The target is a META domain-containing protein from Cellulomonas.

Target sequence: MSGLAGTWTVVRIGTAATAEGAQGRPSLTFEGDGQVFGYGGVNRLRGTWTLDVDRLAFGPVVATRMAGPDDVTATETALLALLARPARLTLQGGPDHAVLHGVDGTEAELVREVGA

Starting binder sequence: MKKAFTFVVRGRIYTFEFSDPNSPLPQWFLQQIDKMEKRIRRTVTNPEERLKLFQKELKELIREFLKWFRKHQ

Modelled complex:
């Protein structure tokens, strides 16, 4: 499923809306060759991703961990925890809205960036 | 202010803090990843081969970083 390629804003992790960092809300960019890079609100990450039908997995992934505002740091911690586990990917009403269902029951909501 | 790295490997999260807050290593490490990515994209056209090579080289870079980190902590 090549529909995941592109850049997505992470708008919610679990029950919490993601905090906005100095350069915007958290984002993930999925490259068609299996590379991923992202912004957590303070720190950047780089790594790999695979998609087997609807099973999304990441790894290896590397991120810096500079300190930031408490809410942004909490968002980044949740994002990294989400990336540490496989998730089931669903598309919601079209190709621009996705939910990741982590194996621990945690959901994350992603919205594709279009001309933003 | 302390600098750190986090690695996510095989579903586990590893965080390493630097004792020197002015260490150039976090920036250097990210630069090595950027150089690796650019080189692989420039020299390998098949996407599956790119992924395999990037994964292999990133794991090797992490391993070398960990060797260095253990000696200097």
């Amino acid at each position: 499923m090549s529909g995941l390629a592109g850049t997505w804003t992470v708008v919610r992790i679990g029950t919490a809306a993601t905090a906005e960092g100095a350069q915007g809300r958290p984002s993930l960019t999925f490259e068609g060759d299996g590379q991923v890079f992202g912004y957590g609100g303070v720190n950047r990450l780089r790594g790999t991703w695979t998609l087997d039908v609807d099973r999304l997995a990441f790894g290896p992934v590397v991120a810096t961990r500079m300190a930031g505002p408490d809410d942004v740091t909490a968002t980044e911690t949740a994002l990294l925890a989400l990336l540490a586990r496989p998730a089931r990917l669903t598309l919601q009403g079209g190709p621009d809205h996705a939910v990741l269902h982590g194996v621990d029951g945690t959901e994350a909501e992603l919205v594709r960036e279009v001309g933003a | 202010m302390k600098k750190a790295f986090t690695f996510v490997v095989r579903g586990r999260i590893y965080t390493f803090e630097f004792s020197d807050p002015n260490s150039p290593l976090p920036q250097w490490f990210l630069q090595q990843i950027d150089k690796m990515e650019k080189r692989i994209r420039r020299t390998v056209t098949n996407p599956e081969e790119r992924l395999k090579l990037f994964q292999k080289e990133l794991k090797e870079l992490i391993r070398e970083f960990l060797k260095w980190f253990r000696k200097h902590q």

All structures and binding outcomes here come from computation, and none has been measured.

The first variant, Q55→N in the binder's second helix, is a predicted loss for binding. Asparagine keeps glutamine's amide on a shorter side chain. Neither sequence has a reliable placement on the target, so contacts can't explain the loss. The starting design remains the parent sequence, the best so far and the base for the next mutation.

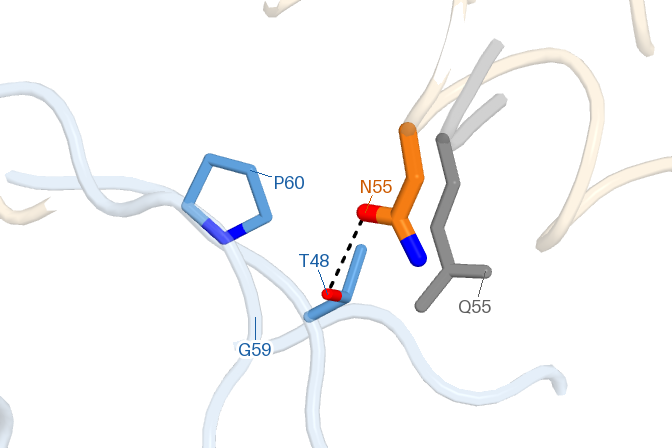
Q55→N near target T48, G59 and P60, with the old side chain in gray, the new one in orange and target residues in blue. The close-ups each come from a single predicted structure, whose polar contacts are dashed; only those that persist from model to model count as bonds in the text.

Carrying F54→W, also in the second helix, the binder is predicted to be weaker than the parent sequence. The aromatic side chain grows, but with the docking uncertain before and after, we can't say what it meets. F54 stays.

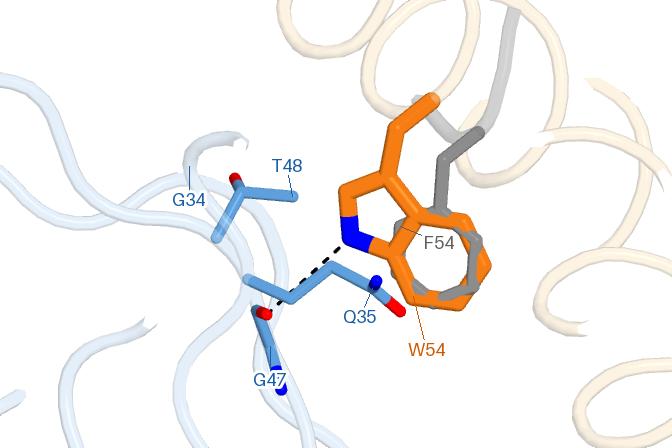
F54→W with target G34, Q35, G47 and T48.

With I62→R, further along that helix, predicted binding suffers. A branched hydrophobic side chain becomes long and positively charged, and the binder still has no well-defined position. The mutation is dropped.

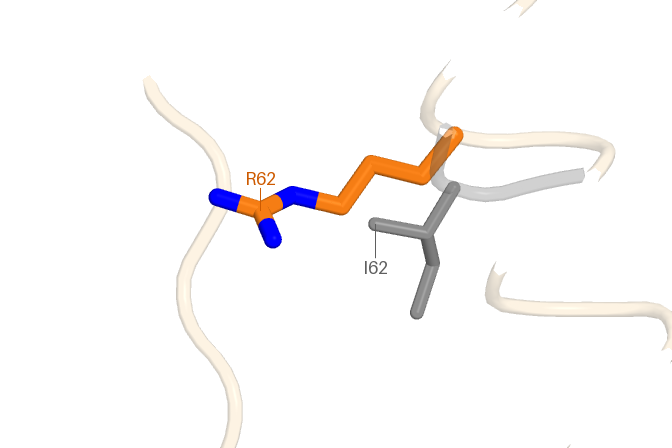
I62→R, with the old binder overlaid on the new pose and no target residue close enough to draw.

The binder with R50→F should bind less avidly than the parent sequence, according to the prediction. This second-helix swap goes the other way, from charged to hydrophobic, and again there are no trustworthy contacts to interpret. R50 stays.

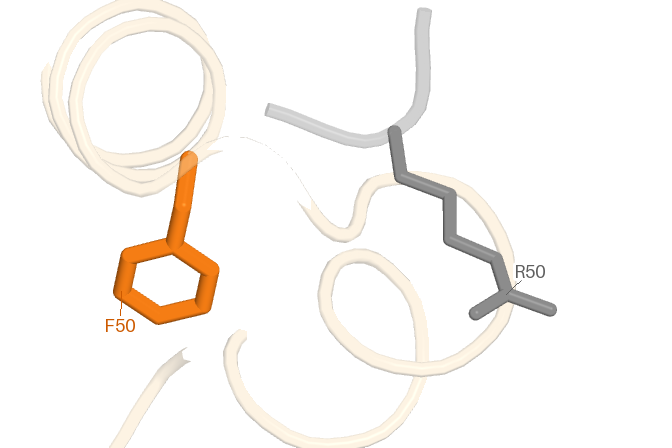
R50→F, with the old binder overlaid on the new pose.

Combining I13→L in the second strand, F29→V in the first helix and R50→H in the second helix is a computed loss for binding. The placement remains unsettled, and the loss can't be assigned to any one mutation. None is kept.

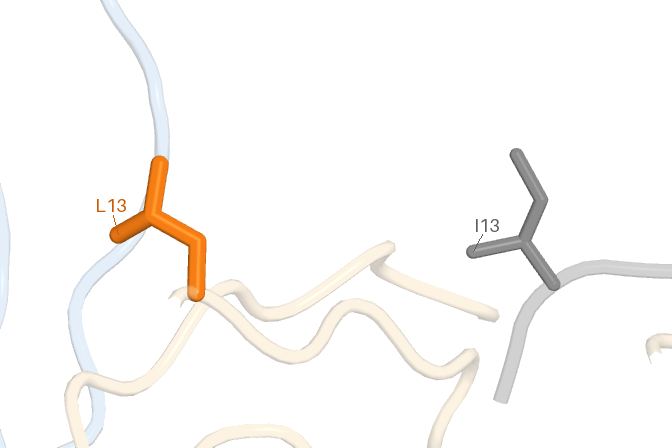
I13→L, with the old binder superimposed on the variant's pose.

With A4→W in its first strand, the design is expected to be a weaker binder than the parent sequence. A methyl group becomes a bulky indole, though without a dependable complex the cause of the loss is unclear. A4 stays.

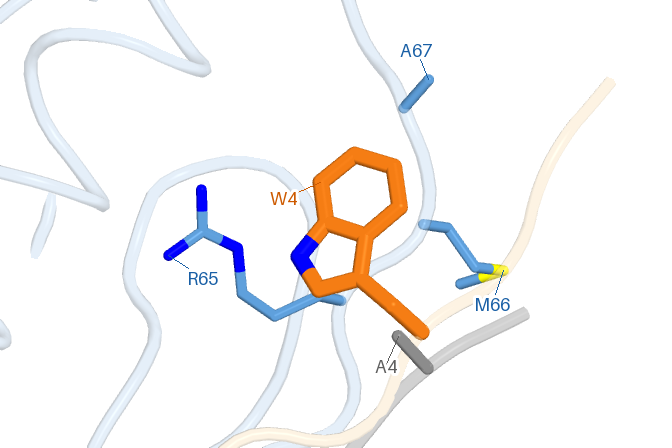
A4→W beside target R65, M66 and A67.

Modelled binding suffers with D34→W in the first helix. The binder trades a negative charge for a large aromatic group and still finds no convincing place on the target, so D34 is retained.

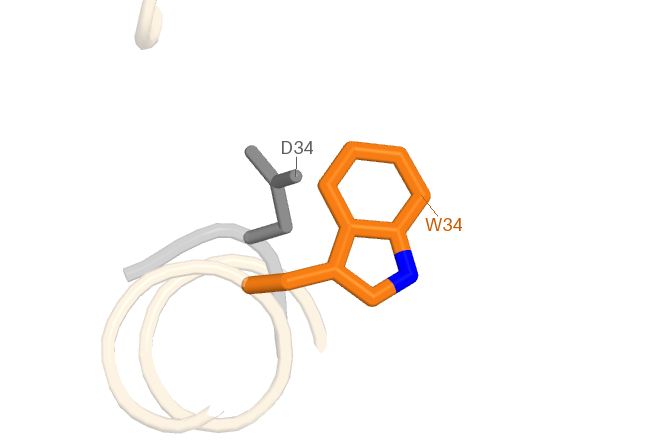
D34→W, with the old binder laid over the new pose.

The L51→E variant is predicted to bind less avidly than the parent sequence. It puts a carboxylate at a hydrophobic position in the second helix. Both complexes are too uncertain to show why that hurts, and the starting design is still the parent sequence.

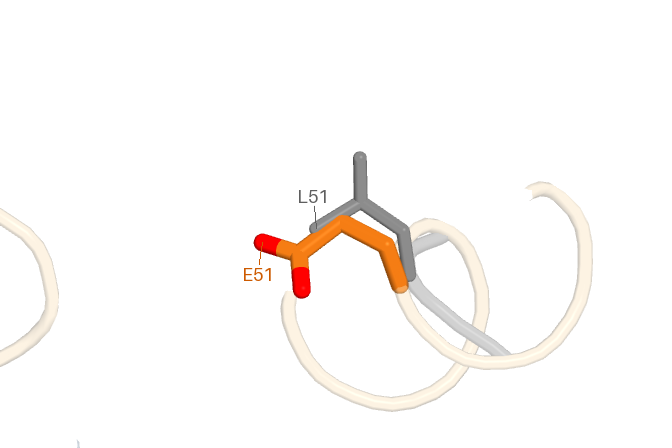
L51→E, with the old binder aligned to the new pose.

E37→M, in the first helix, is a large predicted gain for binding. The binder now has a well-defined position, with M37 resting against target Q35. A plausible reason is charge: this part of the target includes the acidic E31 and D33, which could repel a glutamate, while neutral, flexible methionine can lie along neighboring side chains. This variant becomes the parent sequence.

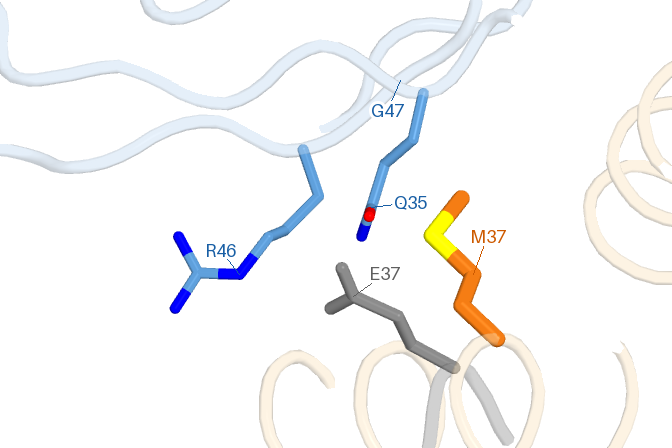
E37→M with target Q35, R46 and G47.

Carrying A4→V, G11→S and L58→V, the binder is predicted to be far weaker than the parent sequence. Locally, little looks amiss. V4 keeps the backbone hydrogen bond to target R65 and now leans on that residue too. In a loop, S11 hydrogen-bonds to the backbone of target A84, which glycine only grazed, and V58 in the second helix still meets target P60.

Elsewhere, though, binder V8 loses target A84 and binder I33 loses target V62. The changes may disturb the wider hydrophobic fit, but no single one can be blamed, and all are discarded.

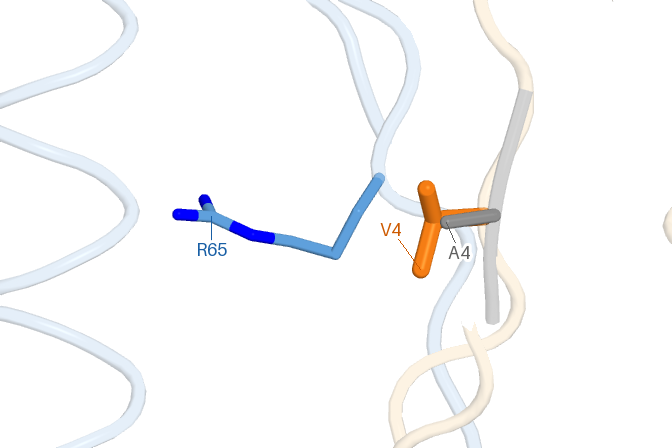
A4→V beside target R65.

With D34→E, R50→A and I62→V together, computed binding suffers badly. In the parent sequence, binder D34 forms a salt bridge with target R46, binder R50 forms one with target D33, and binder I62 touches target V62. The variant has no reliable placement at all. Lengthening the acid, removing the positive charge or trimming the hydrophobic side chain could each contribute. None is carried forward.

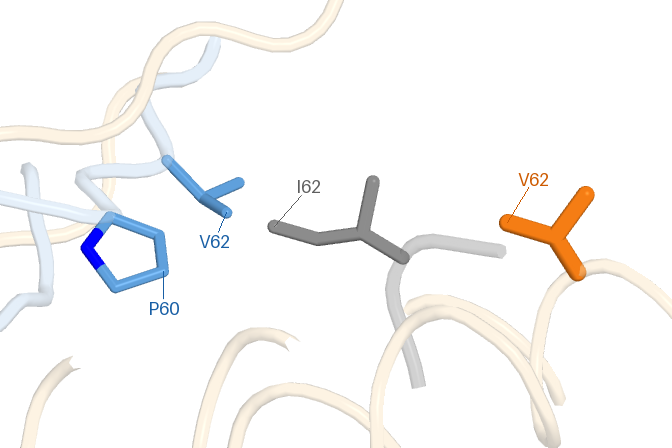
I62→V near target P60 and V62, with the variant overlaid on the earlier design's pose.

The binder with K59→R is expected to bind about as avidly as the parent sequence. Either side chain reaches from the second helix to target P60, which suggests that this contact doesn't depend on the type of charged tip. K59 stays.

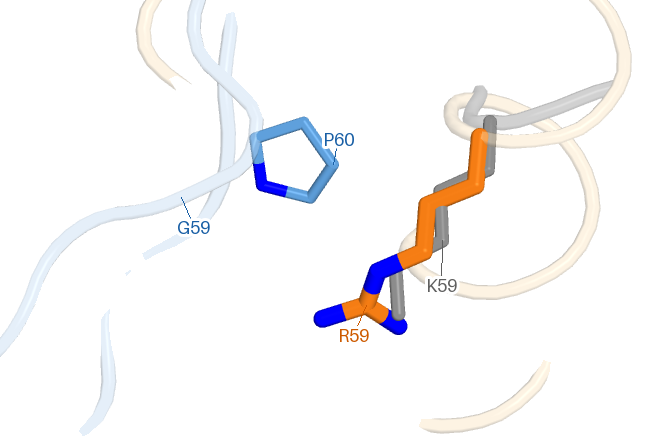
K59→R with target G59 and P60.

R41→L, in the first helix, is a large predicted loss for binding. Binder R41 forms salt bridges with target E31 and D33 and a hydrogen bond with target Q35. Leucine's side chain can do none of this, and the docking becomes uncertain. Positive charge facing this acidic patch appears to help anchor the binder, and R41 is kept.

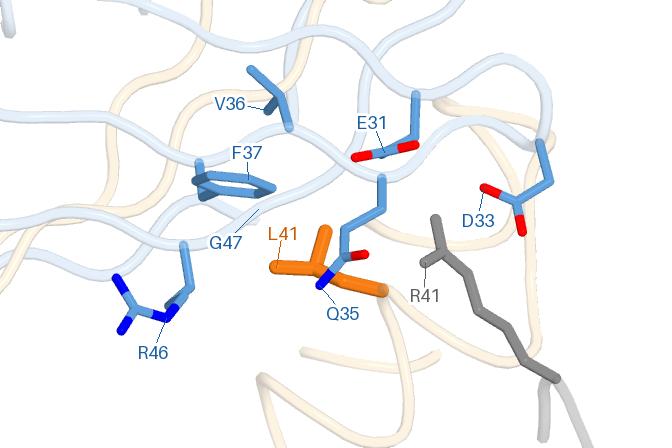
R41→L, overlaid on the earlier design's pose, among target residues including E31, D33, Q35 and R46.

Carrying V8→I in the first strand, the binder is predicted to be stronger than the parent sequence. Both residues make a backbone hydrogen bond with target V61 and contact target V61 and A84. Isoleucine, one carbon larger, also reaches target L80 and L83, probably filling this hydrophobic patch more completely. Meanwhile, binder F5 gains contact with target A63, and binder R41 stops packing against target E31. I8 joins M37 in the parent sequence.

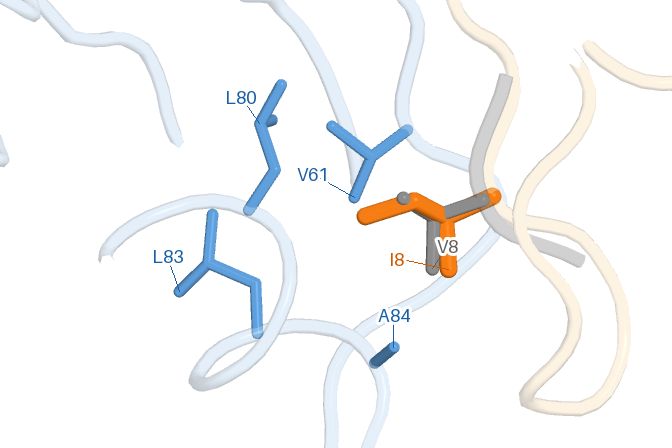
V8→I with target V61, L80, L83 and A84.

When I8→M, R50→Y and F54→Q are combined, predicted binding suffers heavily. The variant replaces the branched side chain in the hydrophobic patch, the arginine paired with target D33, and the ring lying against target D33 and Q35. It no longer settles into a clear position. Any of these changes could be responsible, and the parent sequence stands.

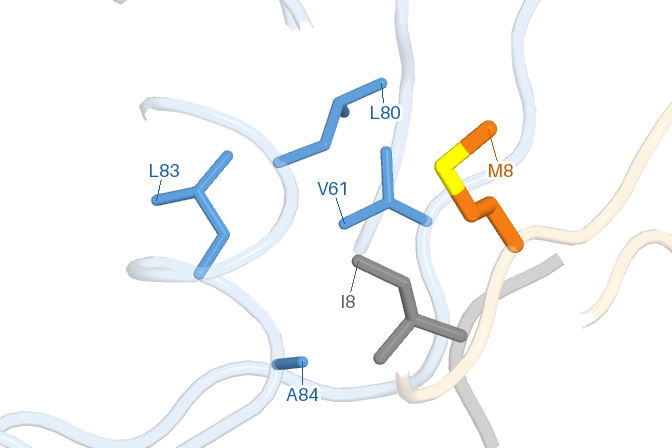
I8→M with target V61, L80, L83 and A84.

With Q55→R, the modelled binder should hold the target about as avidly as the parent sequence. Arginine sits against target T48 and P60 just as glutamine does, so the added charge seems to offer little here. Binder R41 regains its packing against target E31, while binder M37 loses touch with target G47. Q55 stays.

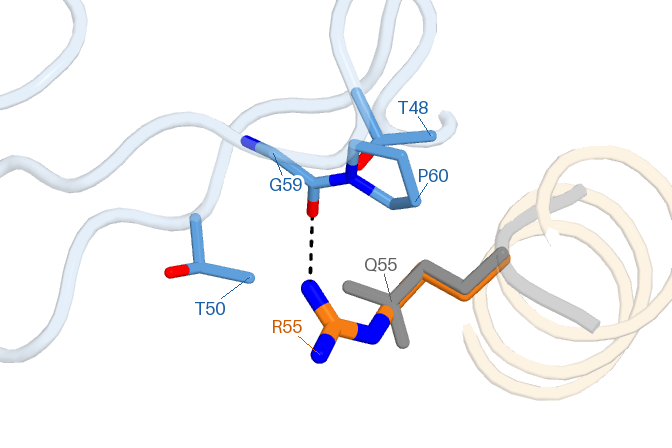
Q55→R with target T48, T50, G59 and P60.

The combination of K2→L, F54→Y and I62→M is a large computed gain for binding. In the binder's opening loop, K2 only brushes target R65 and A67, whereas L2 nestles against target T64 and M66. Y54 keeps the ring's contacts with target D33 and Q35 and adds hydrogen bonds to both, as tyrosine's hydroxyl allows. At binder position 62, the contact moves from target V62 to P60.

The first strand adjusts around target R65, which gains a backbone hydrogen bond with binder K3, contact with A4 and a hydrogen bond with T6. Binder M1, F5 and L30 lose their respective contacts with target A67, A63 and T64. Better strand pairing and the tyrosine's hydrogen bonds may both help, but the credit can't be divided. All three mutations enter the parent sequence.

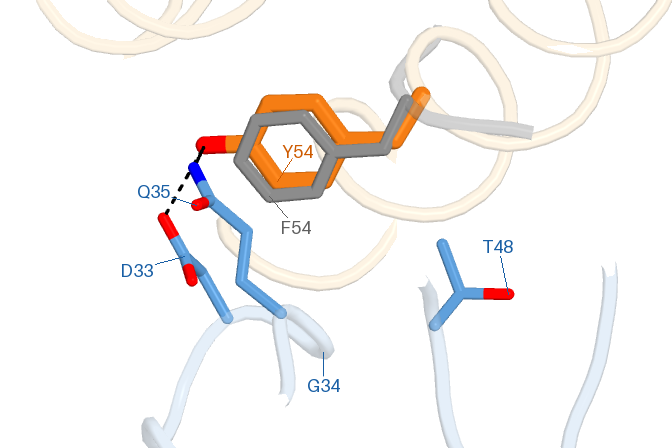
F54→Y with target D33, G34, Q35 and T48.

Carrying A4→L, the binder is expected to be far weaker than the parent sequence. Leucine keeps alanine's backbone hydrogen bond and packing with target R65, and binder I33 gains contact with target V62. However, binder K3 loses its backbone hydrogen bond to target R65. The extra bulk may disturb the pairing at this end of the strand. A4 stays.

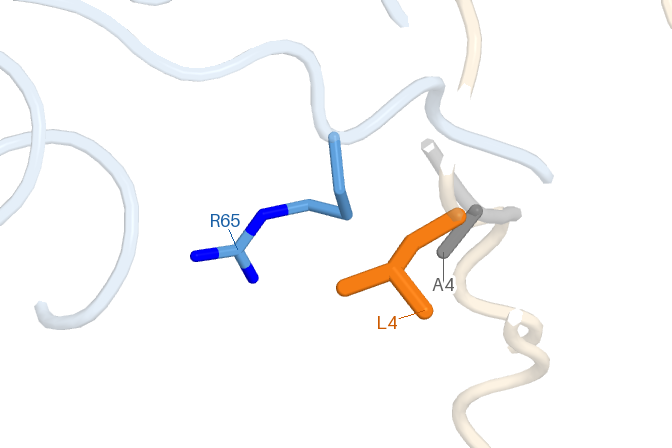
A4→L beside target R65.

With A4→E, predicted binding suffers sharply. Glutamate might seem a natural partner for target R65, but no salt bridge appears. Position 4 keeps its own contacts, while binder T6 loses both its hydrogen bond and its packing with that arginine. As with leucine, a larger side chain seems to cost a neighbor its grip. The mutation is dropped.

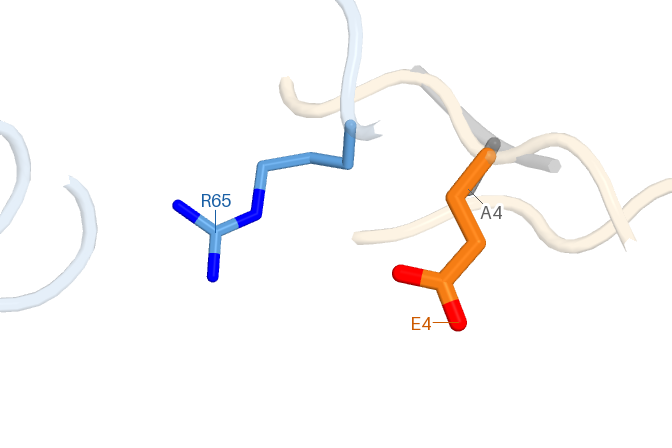
A4→E beside target R65.

The best design overall carries K2→L, V8→I, E37→M, F54→Y and I62→M. Its modelled interface is well defined, and its predicted binding is far better than the starting design's.

Final binder sequence: MLKAFTFIVRGRIYTFEFSDPNSPLPQWFLQQIDKMMKRIRRTVTNPEERLKLYQKELKELMREFLKWFRKHQ

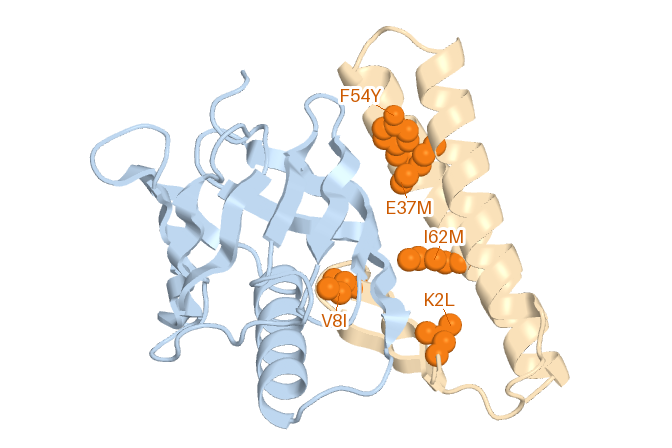
The final complex, with the target in pale blue, the binder in pale orange and side chains that differ from the start as orange spheres.

For this target, the predictions favor a binder strand that pairs with the target's own, through backbone hydrogen bonds from binder K3 and A4 to target R65, from T6 to target A63, and from I8 to target V61. Isoleucine suits binder position 8, where it reaches target L80, L83 and A84. Position 4 is best left as alanine: every variant with a larger residue there fares worse, whether alone or in combination.

On the binder's first helix, the predictions favor neutral methionine over glutamate at 37, and arginine at 41 facing target E31 and D33. The best design also pairs binder D34 with target R46 and binder R50 with target D33, sets Y54's ring and hydroxyl against target D33 and Q35, and uses hydrophobic side chains at 2 and 62. The evidence for those contacts comes from combined mutations, so their individual worth is less certain. Binder F5, F7 and F29 cover target V62, and binder L58 rests on target P60.

Binder positions 55 and 59 each accept arginine with little predicted change. The things to avoid are bulk at 4, an acid at 37, and losing the positive charge that faces the target's acidic patch.